# Editing a minibinder against mitochondrial single-stranded DNA-binding protein

The target was mitochondrial single-stranded DNA-binding protein from Pancrustacea.

Target sequence: MQHTRRMLNPLLTGLRNLPARGATTTTAAAPAKVEKTVNTVTILGRVGADPQLRGSQEHPVVTFSVATHTNYKYENGDWAQRTDWHRVVVFKPNLRDTVLEYLKKGQRTMVQGKITYGEITDQQGNQKTSTSIIADDVLFFRDANN

Starting binder: QSIDEILDVGLPPNLEGIKQRALDLGRRKTDLSDEEILRLLKEKVIEMFRSLRPVAPYLTEEDRESVLRQLRRYAKQFDDEESFERIGRELFQ

All structures and binding effects described here were predicted by computer, not measured.

## 1. L15Y + Y58F

This mutant was predicted to be about neutral, so the starting binder remained the baseline. Binder loop position 15 made no consistent target contact with either side chain. In helix 3, F58 hydrogen-bonded to target R108 through its backbone, which requires no tyrosine hydroxyl.

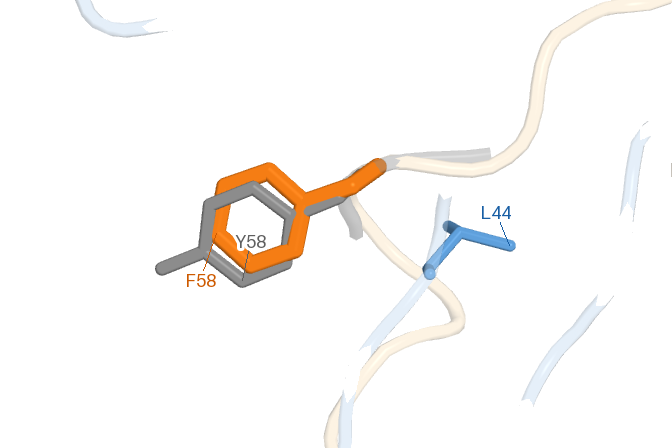
Y58F beside target L44, with the old side chain in gray, the new one in orange and target residues in blue. Each close-up shows one of several predicted models, with close polar atoms joined by dashes; some don't hold up in repeat predictions, and the text doesn't count them.

## 2. D8S + V9F

The predicted effect was positive, and this became the baseline. In the binder's loop, S8 kept the backbone hydrogen bond to target L95. It gave up aspartate's salt bridge to target K92 but also removed a negative charge near target D137. F9 retained a backbone bond to target T98 and added packing against N94. Less repulsion, more packing or both could explain the gain.

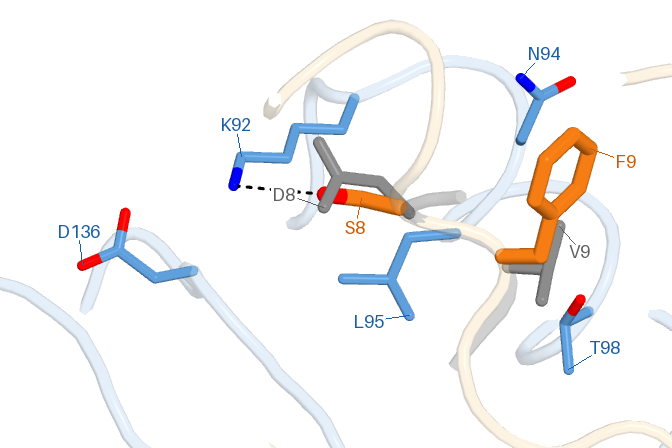
D8S + V9F with target K92, N94, L95 and T98.

## 3. L52I + L59K

Here the predicted effect was strongly negative, and the baseline stayed. No reliable pose emerged. Binder L52 had rested on target M110, L139 and F141, and L59 on target L44 and F141. A charge probably suited this hydrophobic patch poorly, though isoleucine's different branching may also have mattered.

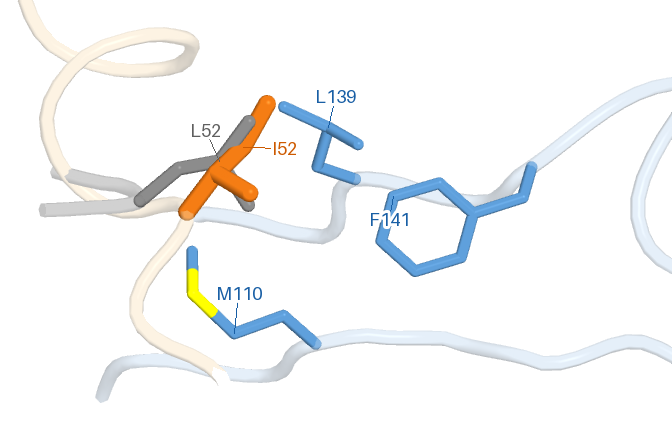
L52I laid onto the earlier pose, with target M110, L139 and F141.

## 4. Y58F + L59F

This pair had a negative predicted effect and was dropped. Binder F59 touched target L44 and F141 just as leucine had, while binder K44 lost its salt bridge to target D137. Since Y58F had appeared tolerated in mutant 1, the bulkier ring at 59 was the likelier cause.

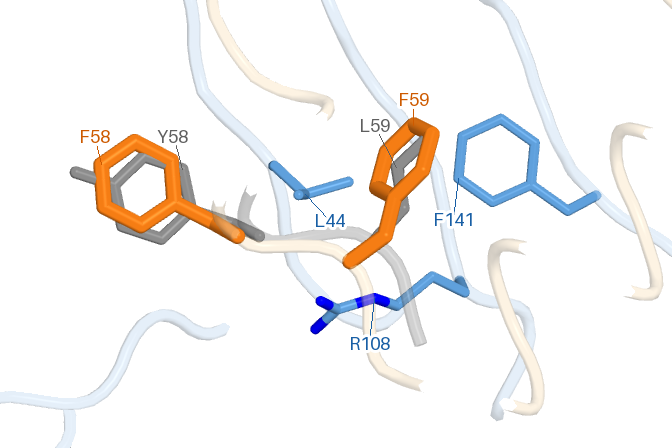
Y58F + L59F with target L44, R108 and F141.

## 5. F9H + K44E

The prediction was strongly negative, leaving the baseline in place. The pose shifted, and neither new side chain held a contact. Binder F9 had engaged target N94 and T98, while binder K44, in helix 3, had paired with target D137. Reversing that charge plausibly turned attraction into repulsion, although F9H may have contributed.

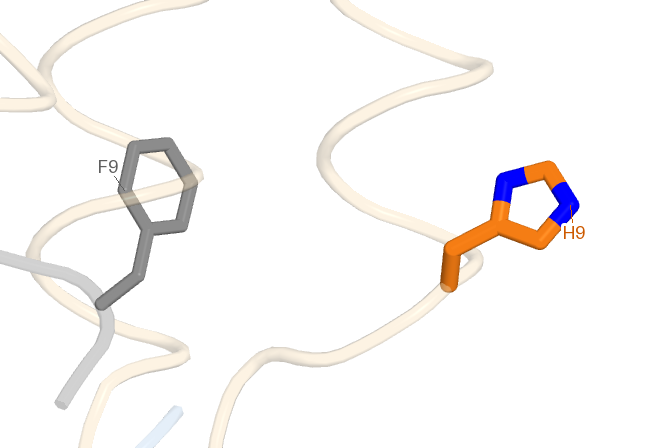
F9H, with the old binder laid onto the new pose and no target residue near enough to draw.

## 6. M48L + P54L

With a positive predicted effect, these helix 3 edits joined the baseline. Binder L48 packed against target D137 and L139, where methionine had reached only D137. L54 grazed target T42 and Q112, and binder S51 gained a hydrogen bond to Q112. Replacing proline may also have steadied the helix, but neither edit was tested alone.

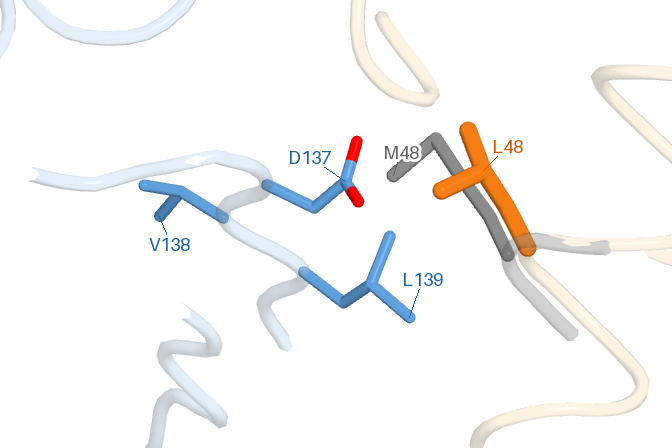
M48L with target D137, V138 and L139.

## 7. F9E + R73E

The predicted effect was negative, so neither edit was kept. Binder E9 hydrogen-bonded to target N94 and L95 but lost the bond to T98. In helix 4, E73 replaced a like-charge encounter with target R142 by a salt bridge, while giving up a bond to target N146. Binder D4 and S51 also lost their links to target K92 and Q112, so the losses may have outweighed the new pairing.

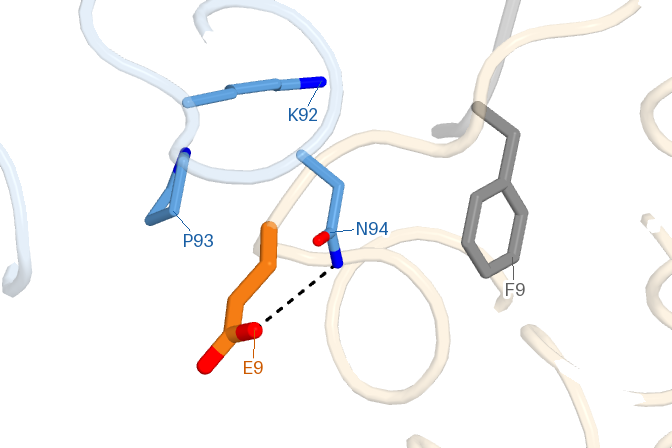
F9E with target K92, P93 and N94, the old binder laid onto the new pose.

## 8. L59E + R69Y

A large negative effect was predicted, and the baseline stood. Binder E59 lost leucine's packing on target L44 and F141, again suggesting that charge fitted badly there. In helix 4, Y69 lost arginine's hydrogen bonds to the backbone of target R142 and D143, along with its packing on A144. Either loss could have been costly.

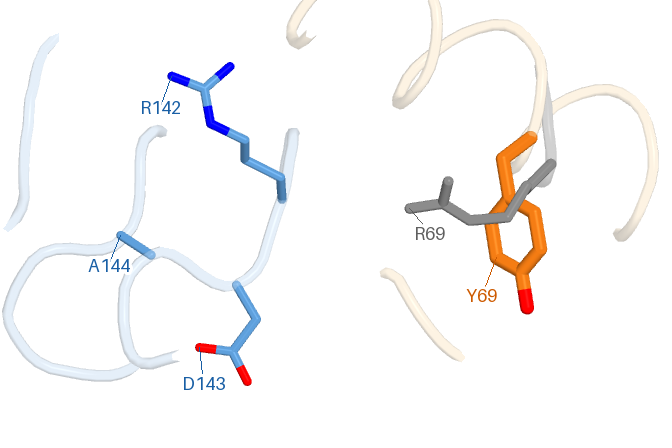
R69Y with target R142, D143 and A144.

## 9. P13M + D63Y

This mutant was also discarded, with a strongly negative predicted effect. Binder M13 still touched target R142 but lacked proline's contact with Y102. In helix 4, Y63 hydrogen-bonded to target R46 but could not preserve aspartate's salt bridge to R108. Nearby binder S66 lost its hold on target F141 and R142, perhaps displaced by the ring.

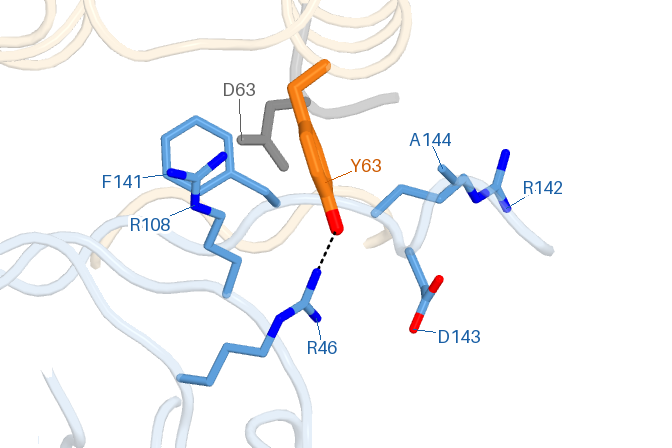
D63Y with target R46, R108, F141 and R142.

## 10. G10V + V55S

The effect was predicted to be strongly negative, and the baseline was unchanged. Where binder G10 had made little contact, valine packed against target T98, V99, Y102, V138 and F140, but the pose moved. S55 lost valine's packing on target L44 and M110. Crowding in the loop or a polar gap on helix 3 could have been responsible.

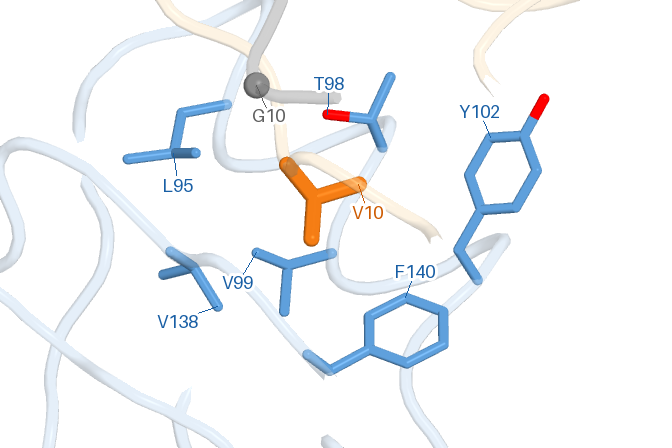
G10V with target T98, V99, Y102, V138 and F140.

## 11. L54N + Y58R

These edits came out negative in the prediction and were not retained. Binder N54 brushed target T42 and Q112 as leucine had, and R58 kept the backbone bond to target R108. However, binder L48 and L59 lost packing on target L139 and L44, respectively. The polar replacements may have loosened the fit of helix 3.

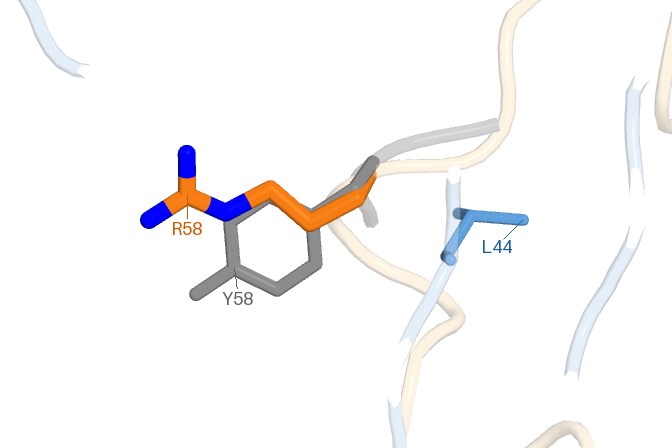
Y58R beside target L44.

## 12. P13Y + K44H

A negative predicted effect ruled this pair out. Like methionine earlier, binder Y13 contacted target R142 but not Y102. Binder H44 offered target D137 a hydrogen bond in place of a salt bridge, probably a weaker interaction because histidine is mostly uncharged.

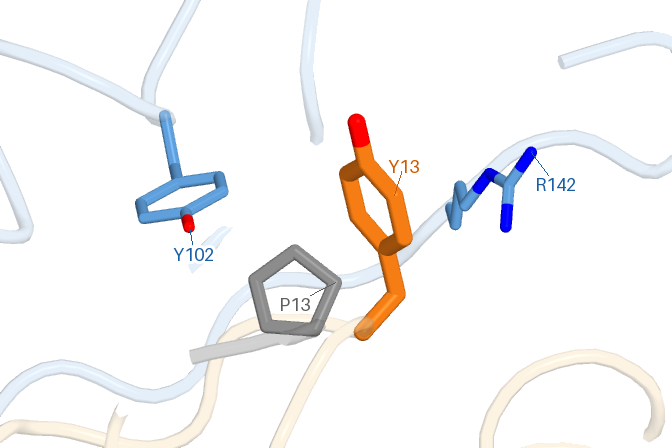
P13Y with target Y102 and R142.

## 13. P12L + K44R

The predicted effect was negative, and the baseline held. Binder L12 added target F140 to proline's contacts with T98 and Y102. Binder R44 kept the bridge to target D137 but approached the positive K92. Meanwhile binder P13, L59 and D63 each lost some packing. A less rigid loop or the nearby like charge may explain the decline.

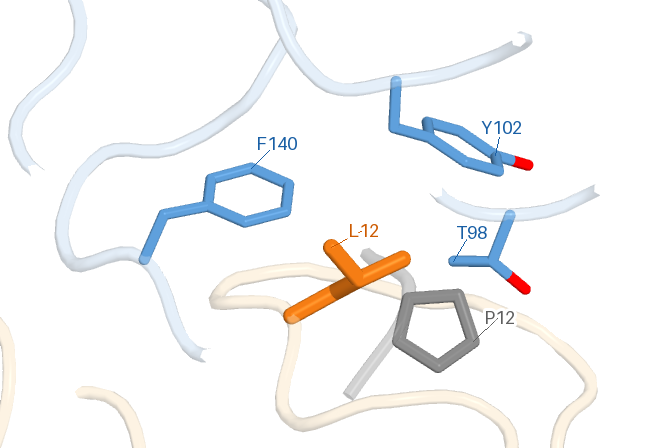
P12L with target T98, Y102 and F140.

## 14. S8T + L48A

The predicted effect was roughly neutral, so the baseline was kept. Binder T8 preserved the backbone bond to target L95 and added packing on K92 and L95. A48 only skimmed target D137 and L139. Either a large side chain at 48 was dispensable or the two edits offset each other.

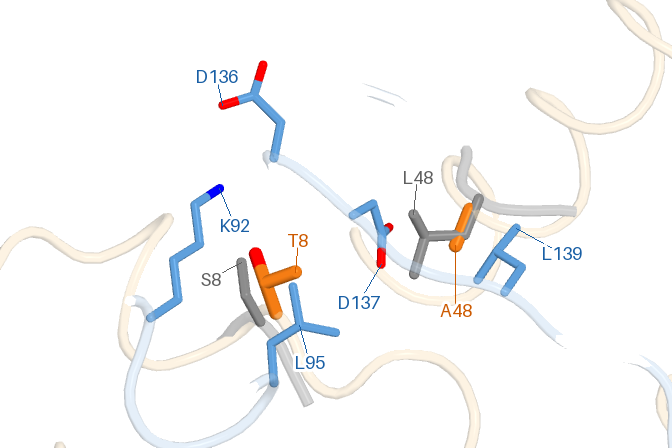
S8T + L48A with target K92, L95, D137 and L139.

## 15. N14F + S51H

This mutant gave a negative predicted effect and was set aside. Binder F14 lost asparagine's faint contact with target Y102. H51 kept the hydrogen bond to target Q112 and added packing, but binder P13 and L48 lost contact with target Y102 and L139, respectively. The larger side chains may have disturbed their neighbors.

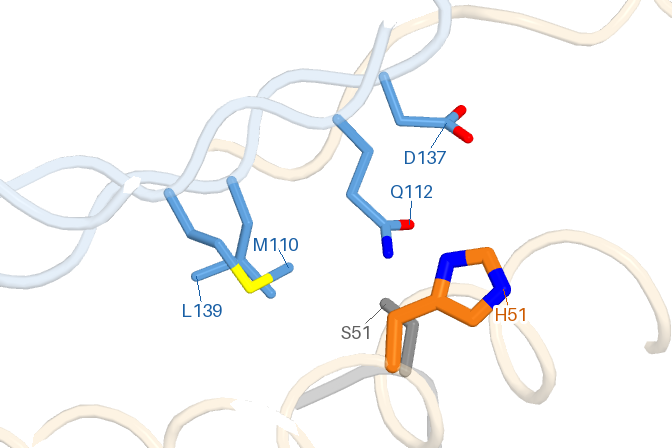
S51H with target M110, Q112, D137 and L139.

## 16. Y58F + D63E

Essentially no change was predicted, and the baseline remained. Binder F58 kept its backbone bond to target R108, while E63 preserved both the R108 salt bridge and packing on target F141. Compared with D63Y, this suggested that charge at 63 mattered more than exact length.

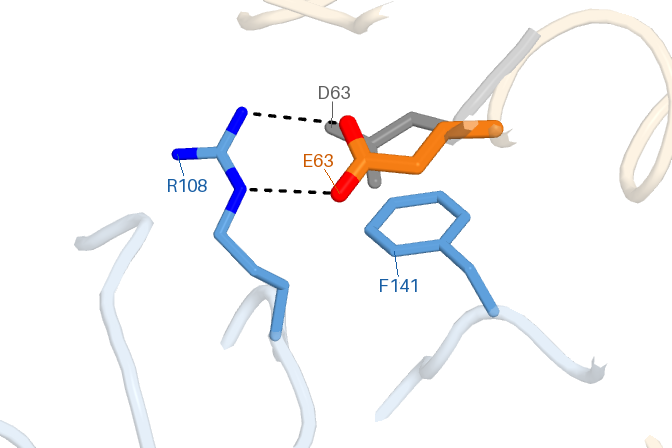
D63E with target R108 and F141.

## 17. I6N + S51A

The prediction was negative, so both edits were left behind. In helix 1, binder N6 lost isoleucine's backbone bond to target N94, and binder D4 lost its bridge to target K92, hinting that the helix had moved. A51 had no hydroxyl with which to bond to target Q112. Either edit could have been the cause.

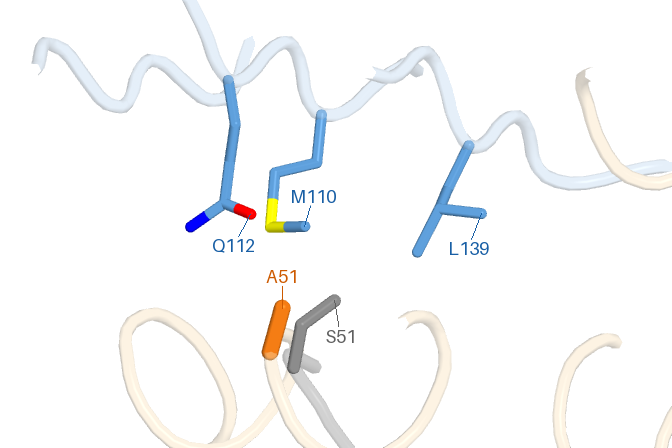
S51A with target M110, Q112 and L139.

## 18. L54E + Y58Q

The predicted effect was negative, and the baseline was retained. Binder E54 hydrogen-bonded to target T42 and Q112, but binder S51 lost its own Q112 bond. Q58 kept the backbone bond to target R108. As with Y58R, binder L59 lost contact with target L44, suggesting that a ring at 58 helped position it.

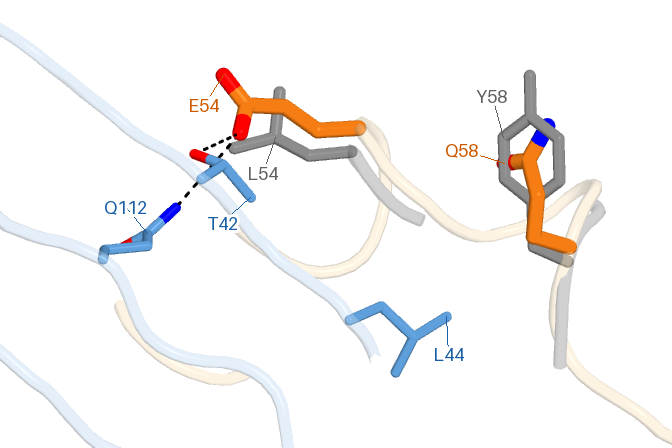
L54E + Y58Q with target T42, L44 and Q112.

## The best design and what the target wants

The best design was mutant 6, carrying D8S + V9F + M48L + P54L. Its predicted effect relative to the start was strongly positive, and its interface was modelled with confidence.

Final binder: QSIDEILSFGLPPNLEGIKQRALDLGRRKTDLSDEEILRLLKEKVIELFRSLRLVAPYLTEEDRESVLRQLRRYAKQFDDEESFERIGRELFQ

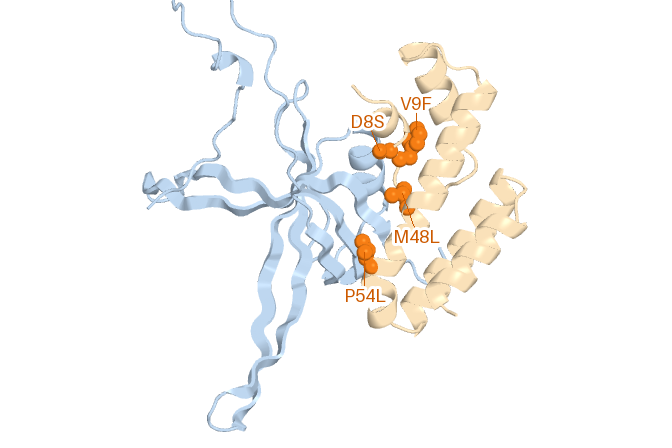
The final complex, with the target pale blue, the binder pale orange and side chains differing from the start as orange spheres.

Because edits came in pairs, preferences at single positions were inferences. The predictions favored aliphatic side chains, binder L52, V55, L59 and V67, over the hydrophobic patch formed by target L44, M110, L139 and F141. Beside that patch they favored an aromatic ring at binder 58 and leucine at 54, while 48 appeared more forgiving.

At the edges, the predictions favored binder K44 facing target D137, an acid at 63 facing R108, serine at 51 facing Q112, and arginine at 69 reaching the backbone of R142 and D143. Along the target's N94 to Y102 helix, they favored binder I6, serine or threonine at 8, phenylalanine at 9, glycine at 10 and prolines at 12 and 13.

The changes to avoid were charge or extra bulk at binder 59, a polar residue at 55, an acid at 44, loss of the acid at 63 and replacement of the loop prolines. New contacts alone were a poor guide: several mutants gained backbone bonds from binder L11 to target V138 and F140 and still had negative predicted effects.